Nanobody design against the tRNA methyltransferase TrmO

The target is bacterial TrmO, an enzyme that methylates N6-threonylcarbamoyladenosine at position 37 of tRNA. The site considered here combines strand residues, including Gly9 to Glu12, Gln35, Leu36 and Gly117, with neighboring loops that carry Pro7, His37 to Leu40 and Ser116.

Target sequence, possibly a single domain: MNATLTPIGSIETPYTTLEQCPRNTEPDGPLCKLQLHAELSEALLGLEAGRDILILYWFEHVDRTRRRQTSRKSGEYAGIFALRTPNRPNPIGAAVVRIEKIEGTTIYVRGLDCLSGTPLLDIKPARQGEDTAGENVRA

Starting nanobody sequence: QVQLQESGGGLVQAGGSLRLSCAVSGITFSSANMYWYRQAPGKQRELVAIIFTSGSTNYADSAKGRFTISRDNTKNTVYLQMDNLKPEDTAVYYCNALSNLGMYWGQGTQVTVSS

Co-folded model of the target and the binder:
């Protein structure tokens, strides 16, 4: 059995270089678009403005061989699974964002931290405690 | 089976123009986002332009106002019109596609801008 990821669309952000990208997602940040492939339009049934969703996306061109690094936040040297670094075997980004509006197969959200054109992998309803970037998922 | 074939590169003097083409087969082109990247010697590959399936576009700051990405879904081809070329635009230019089958890269075409 082969596990293959099939992108469901892409993310449009205002950032075209890595230097422009924020370090973390920002709830008050600029408008971004989740542009889904048109054949997936039926999969949006039940989504609406005001809902929180978990999105998964792919960080291209990172160090996939890294196994330990120093945390930017705590300064502690740790295994990459104890960190939110994109430098990991499968560089999947994860963020909880709020739907601002939906137009066709485009979902508008705010404050993503990735390059424009980043592959979108999946969307799920957000659950309490689900956030890997920019939000404290445990209070 | 998926092929992205760039063409239209070459040598041009500063201030000149080139039009790159990328012919795509093996995917549903009308459902793919199309990208142009470039890589200069000794530098990391960088995004130049995107055209989404919606027709929406994004441009790197270095390309804005000079480069225009476009697509022709009847010919399964994406284009990069490059005007007012500068020596710093010298690079290998790569076509890239994101489809529902995955992300695919062309082999690249050399653009050289002489002063």
């Amino acid at each position: 059995m082969n596990a293959t990821l099939t992108p469901i669309g892409s993310i449009e952000t205002p950032y075209t270089t890595l230097e422009q990208c924020p370090r973390n997602t920002e709830p008050d940040g600029p408008l971004c678009k989740l542009q889904l492939h048109a054949e997936l339009s039926e999969a949006l049934l039940g989504l609406e403005a005001g809902r929180d969703i978990l999105i998964l996306y792919w960080f291209e061109h990172v160090d996939r061989t890294r196994r330990r690094q120093t945390s930017r936040k705590s300064g502690e040297y740790a295994g990459i699974f104890a960190l939110r670094t994109p430098n990991r075997p499968n560089p999947i980004g994860a963020a909880v964002v709020r739907i601002e509006k939906i137009e066709g197969t485009t979902i508008y959200v705010r404050g993503l931290d990735c390059l424009s054109g980043t592959p979108l992998l999946d969307i799920k309803p957000a659950r309490q405690g689900e956030d890997t970037a920019g939000e404290n998922v445990r209070a | 089976q998926v092929q992205l074939q760039e063409s239209g590169g070459g040598l041009v003097q500063a201030g000149g123009s080139l039009r790159l083409s990328c012919a795509v087969s093996g995917i549903t082109f009308s459902s793919a986002n199309m990208y142009w990247y470039r890589q200069a010697p000794g530098k990391q590959r960088e995004l130049v332009a995107i055209i989404f399936t919606s027709g929406s576009t994004n441009y790197a700051d270095s390309a804005k106002g000079r480069f225009t990405i476009s697509r022709d879904n009847t010919k399964n081809t994406v284009y990069l019109q490059m005007d007012n070329l500068k020596p710093e635009d010298t690079a290998v230019y790569y076509c890239n596609a994101l489809s529902n089958l995955g992300m695919y890269w062309g082999q690249g075409t050399q653009v050289t801008v002489s002063s």

All structures and outcomes come from computation and not from experiment. Residues are numbered sequentially along each chain, not by an antibody scheme. Each variant makes one mutation in the template, the best nanobody so far, and is compared with it.

1. F52Y adds a hydroxyl to Phe52 in CDR2. The starting nanobody has no reliable placement on the target, so Phe52 has no assignable contacts. When the mutation is modeled, the complex is destabilized, and the template is kept. The variant cannot be placed reliably either, so the comparison is uncertain and has no structural explanation.

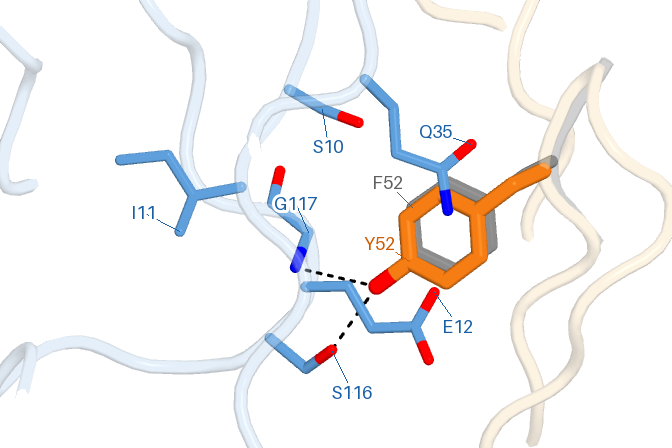
F52Y near target Ser10, Glu12 and Gln35, with the old side chain gray, the new one orange and target residues blue. In every panel, a dashed line is a polar contact in that particular model; a bond that most other predictions lack is treated as absent in the text.

2. N33F replaces the small, polar Asn33 of CDR1, whose contacts are likewise unknown, with an aromatic ring. The predicted effect is strongly beneficial, and this variant becomes the template. The complex now has a well-defined arrangement, with Phe33 against target Gly9, Ser10, Gln35, Leu36 and His37. Glycine leaves the backbone exposed, and a flat, nonpolar ring probably covers this surface well enough to anchor the nanobody.

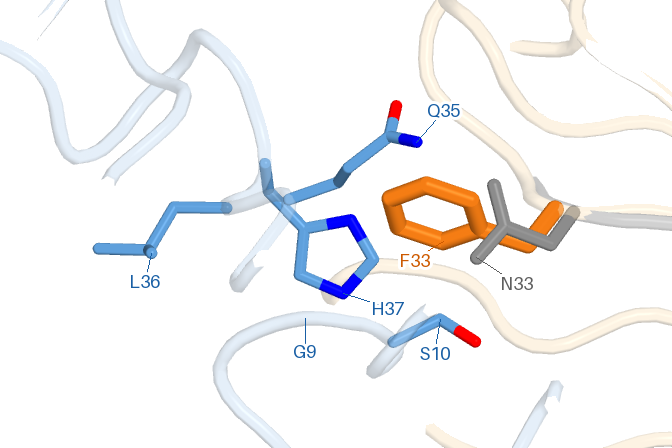
N33F with target Gly9, Ser10, Gln35, Leu36 and His37.

3. F52H alters a CDR2 ring that now lies against target Ser10, Ile11, Glu12, Gln35 and Gly117. The variant is predicted to bind far worse and is discarded. It no longer settles into a reliable position. Histidine is smaller and more polar than phenylalanine, and probably makes a poor substitute on this stretch of strand.

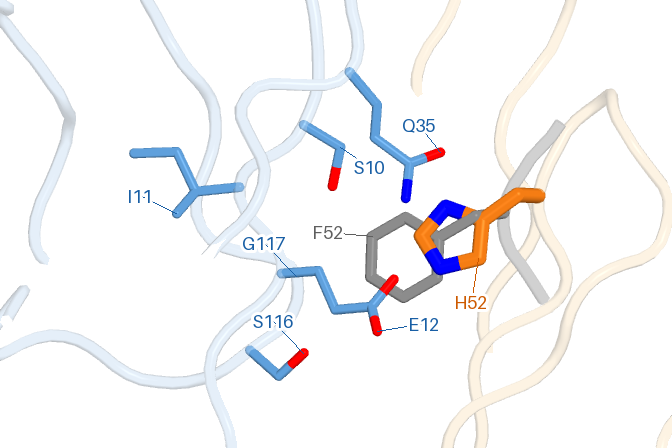
F52H with target Ser10, Ile11, Glu12, Gln35 and Gly117.

4. N58L removes a CDR2 amide that touches target Ser116 and hydrogen bonds to it. In the model the complex is destabilized, so the template stands. Leu58 contacts target Thr16 as well as Ser116 but cannot form the hydrogen bond. The added nonpolar contact apparently does not repay that loss.

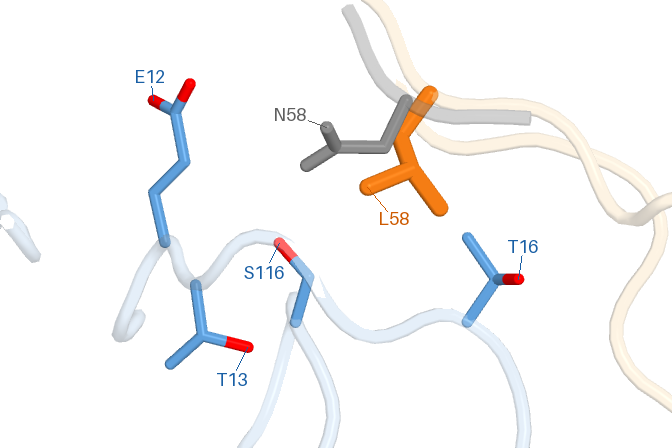
N58L with target Thr16 and Ser116.

5. Y35Q changes Tyr35 of CDR1, which rests on target Gly117 and hydrogen bonds to both its backbone and target Ser10. The computed effect is detrimental, and the mutation is dropped. Gln35 of the nanobody only grazes Gly117 and makes neither bond, although nanobody Asn100 gains hydrogen bonds to target His37 and Glu39. Glutamine probably lacks the reach and rigidity to do the work of tyrosine.

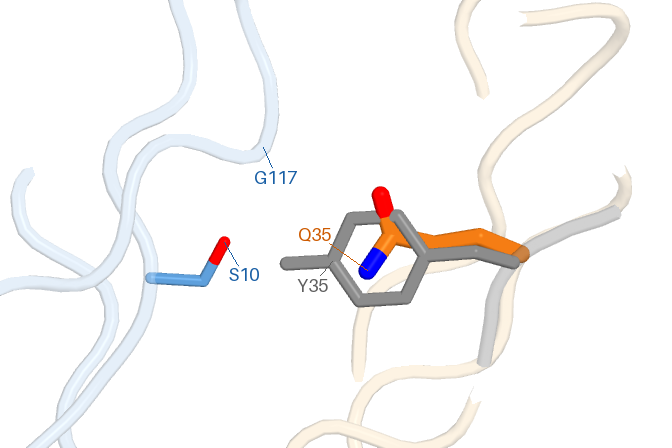
Y35Q with target Ser10 and Gly117.

6. N100I puts a branched hydrocarbon in place of Asn100 in CDR3, which lies against target His37 and Glu39. The variant is predicted to bind better and becomes the template. Ile100 keeps both contacts and also reaches target Leu40. The amide made no hydrogen bond in the preceding template, so the exchange probably costs little while adding hydrophobic contact.

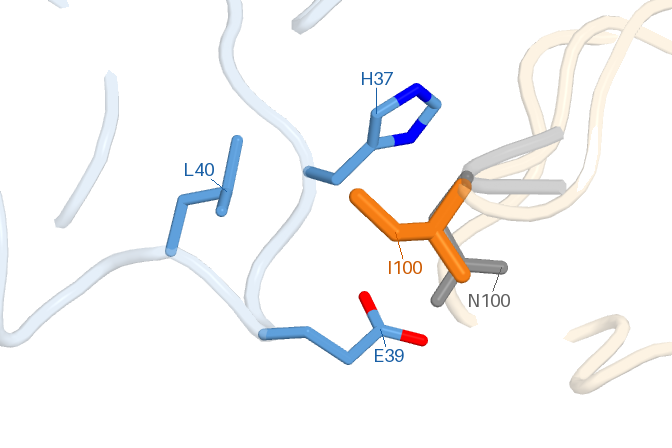
N100I with target His37, Glu39 and Leu40.

7. L101I changes the branching of Leu101, a CDR3 residue that only brushes target Thr6. The modeled complex is essentially unaffected, and the template is retained. Ile101 makes the same marginal contact, which suggests that the shape of this side chain matters little at the rim of the interface.

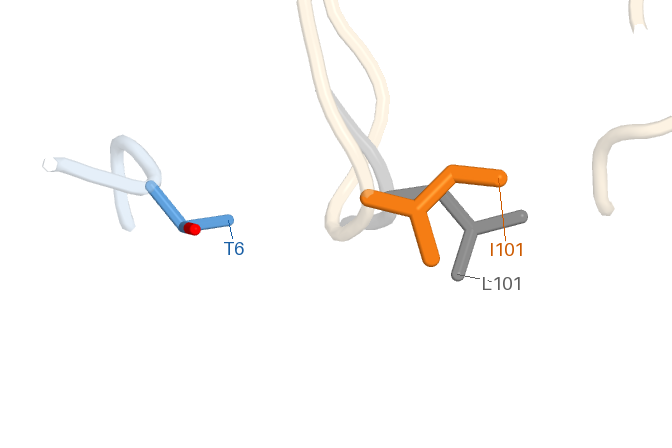
L101I with target Thr6.

8. F33Y adds a hydroxyl to the CDR1 ring that covers target Gly9, Ser10, Gln35, Leu36 and His37. The prediction is strongly unfavorable, and Phe33 stays. Tyr33 hydrogen bonds to the backbone of target Gln35 and Leu36 but stops packing against Leu36. Nanobody Leu98 gains contact with target Gly9, while nanobody Ser54 loses its bond to target Gln35. The hydroxyl may force a snugly fitted ring to shift, at a cost the new bonds do not recover.

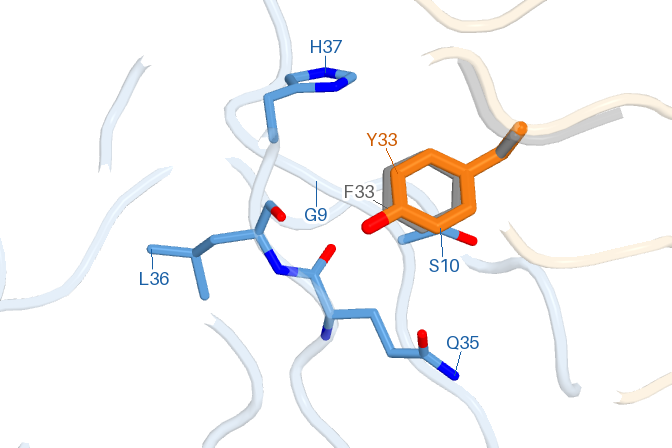
F33Y with target Gly9, Ser10, Gln35, Leu36 and His37.

9. S31D introduces a negative charge at Ser31 in CDR1, which hydrogen bonds to target Glu39 and, through its own backbone, to target His37. The variant is expected to bind about as well and is not adopted. Asp31 keeps the His37 bond, touches target His37 and Ala38, and bonds to the backbone of Ala38 and Glu39. Nanobody Ile100 also gains a backbone bond to His37. However, the new charge sits near that of Glu39, and nanobody Phe33 loses contact with target Leu36, so gains and losses plausibly cancel.

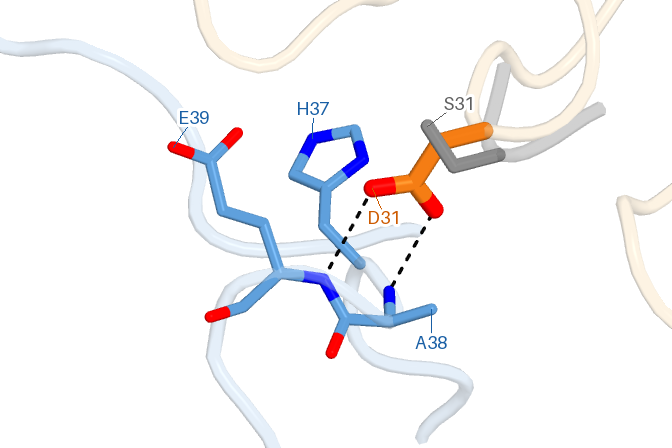
S31D with target His37, Ala38 and Glu39.

10. N58D turns the CDR2 amide that bonds to target Ser116 into a carboxylate of similar size. When this is modeled, the complex is greatly destabilized, and the template stands. Asp58 preserves the hydrogen bond and adds contact with target Thr16, but it lies close to target Glu12. Repulsion between the two acids is the likely cause.

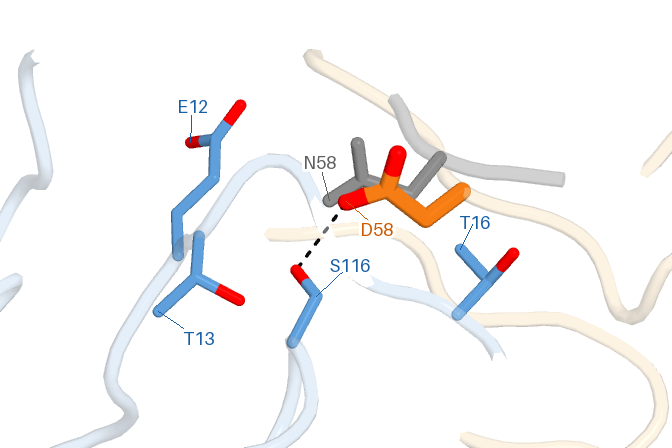
N58D with target Glu12, Thr16 and Ser116.

11. F33L substitutes an aliphatic side chain for the CDR1 ring on target Gly9, Ser10 and Gln35 to His37. The computed effect is severely detrimental, so the mutation is rejected. The nanobody loses its defined position on the target. Hydrophobicity alone seems insufficient here, and the breadth and flatness of the ring probably matter too.

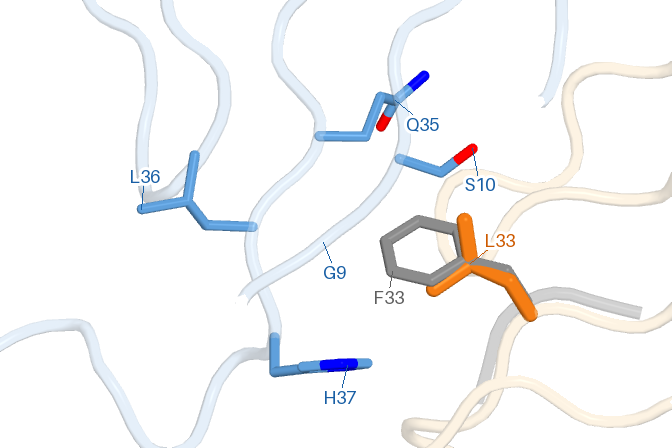
F33L with target Gly9, Ser10, Gln35, Leu36 and His37.

12. T28L enlarges Thr28 of CDR1, which makes only glancing contact with target Glu39. Predicted binding is about the same, and the template is unchanged. Leu28 comes into no fuller contact with Glu39, so this position is probably too peripheral for the extra hydrocarbon to count.

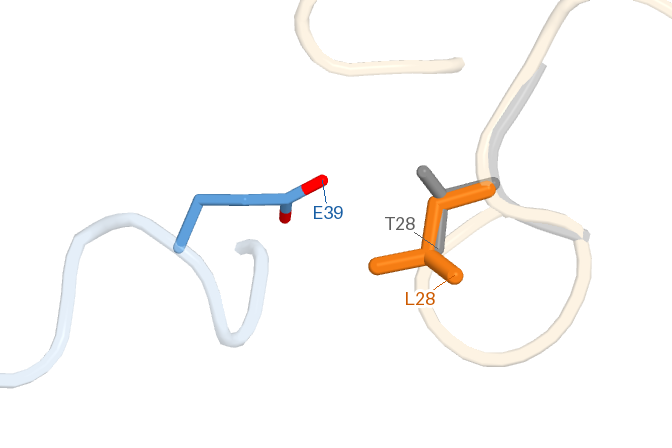
T28L with target Glu39.

13. L98F places a ring at Leu98 in CDR3, which rests on target Pro7 and Ser10. The modeled complex is less stable, and Leu98 is kept. Phe98 additionally touches target Gly9 and Pro119, and nanobody Ser56 gains a hydrogen bond to target Lys33, but nanobody Phe33 loses contact with target Leu36. The larger residue may crowd the neighboring anchor, although the contacts alone do not settle this.

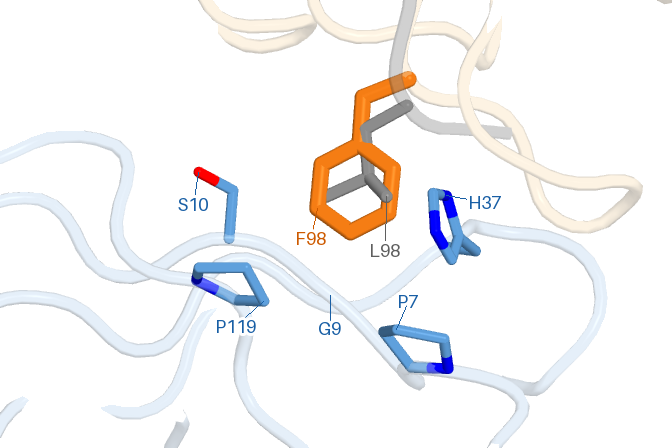
L98F with target Pro7, Gly9, Ser10 and Pro119.

14. N58T exchanges the CDR2 amide beside target Ser116 for a shorter side chain with a hydroxyl. The predicted effect is beneficial, and this variant becomes the template. Thr58 touches Ser116 and hydrogen bonds to it just as asparagine did, so the contacts do not explain the gain. Threonine does keep the bond that leucine lost and avoids the charge of aspartate, and its lower flexibility may help.

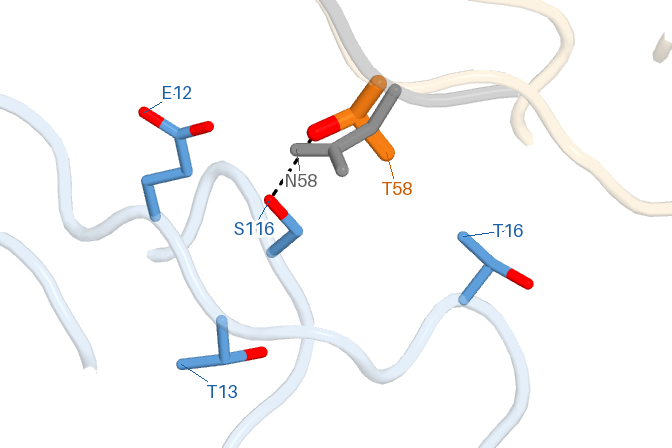
N58T with target Glu12, Thr16 and Ser116.

15. I50R puts a long, positively charged side chain at Ile50 in CDR2, which sits against target Ser116. The variant is predicted to bind far worse and is set aside. No dependable arrangement of the complex remains. Arginine is probably too bulky for this space, or too costly to bury without a partner for its charge.

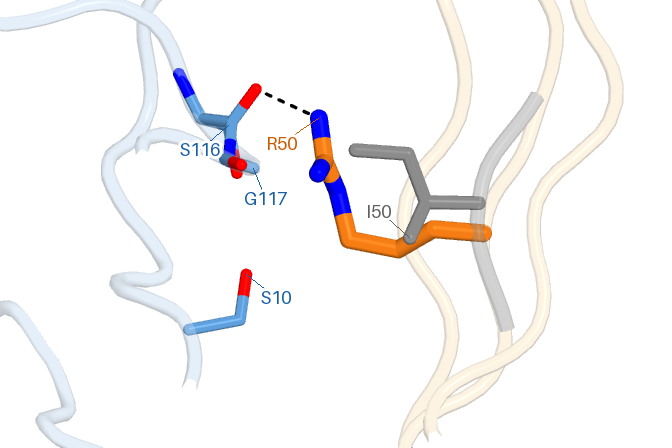
I50R with target Ser10, Ser116 and Gly117.

16. F52N replaces the CDR2 ring on target Ser10, Ile11, Glu12 and Gln35 with a small amide. In the model the complex is sharply destabilized, so Phe52 stays. Asn52 hydrogen bonds to target Gln35 but loses the ring's packing. Nanobody Ser54 and Ser56 lose their bonds to that glutamine, and Ser56 also its bond to target Glu12. New contacts from nanobody Leu98 to target Gly9 and Met103 to target Pro119 do not compensate. The ring probably both covers the strand and positions the serines.

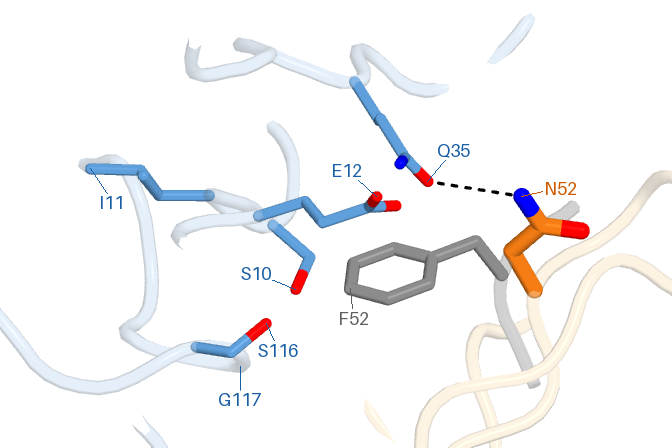
F52N with target Ser10, Ile11, Glu12 and Gln35.

17. F33Y is now made in the template carrying Thr58, where Phe33 still covers target Gly9, Ser10, Gln35, Leu36 and His37. The computed effect is strongly detrimental, and the template is kept. Tyr33 again bonds to the backbone of target Gln35 and Leu36, this time giving up packing on both Gly9 and Leu36. The repeated result suggests that the hydroxyl spoils the fit of the ring.

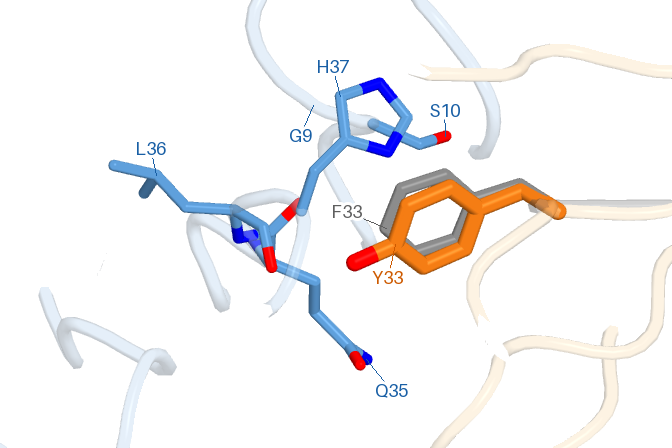
F33Y with target Gly9, Ser10, Gln35, Leu36 and His37.

The best design is variant 14, which carries N33F, N100I and N58T. It has a confidently modeled interface and is predicted to bind far better than the starting nanobody.

Final sequence: QVQLQESGGGLVQAGGSLRLSCAVSGITFSSAFMYWYRQAPGKQRELVAIIFTSGSTTYADSAKGRFTISRDNTKNTVYLQMDNLKPEDTAVYYCNALSILGMYWGQGTQVTVSS

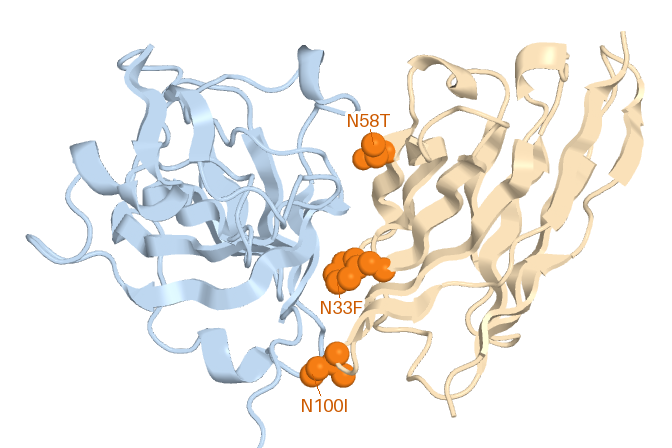
The whole final complex, with the target pale blue, the nanobody pale orange and side chains that differ from the start as orange spheres.

The predictions favor a binder that lays two phenylalanines on the target's strands: Phe33 over Gly9, Ser10 and Gln35 to His37, and Phe52 over Ser10 to Glu12 and Gln35. Beside them, nanobody Tyr35 supplies packing and hydrogen bonds at target Ser10 and Gly117. Aliphatic side chains suit nanobody position 50 against target Ser116, position 98 against Pro7, and position 100 against His37, Glu39 and Leu40. Position 58 does best with threonine, a small, neutral hydrogen-bonding partner for target Ser116. The final model also has hydrogen bonds from nanobody Ser31, Ser54 and Ser56, and from framework Asp61 to target Gln20, while the peripheral positions 28 and 101 are indifferent to the changes tried.

The predictions disfavor shrinking either phenylalanine or adding polarity to it, replacing Tyr35 with glutamine, and placing arginine at 50, a ring at 98, or leucine or an acid at 58, near target Glu12. On this surface, extra hydrogen bonds are not expected to make up for lost aromatic packing.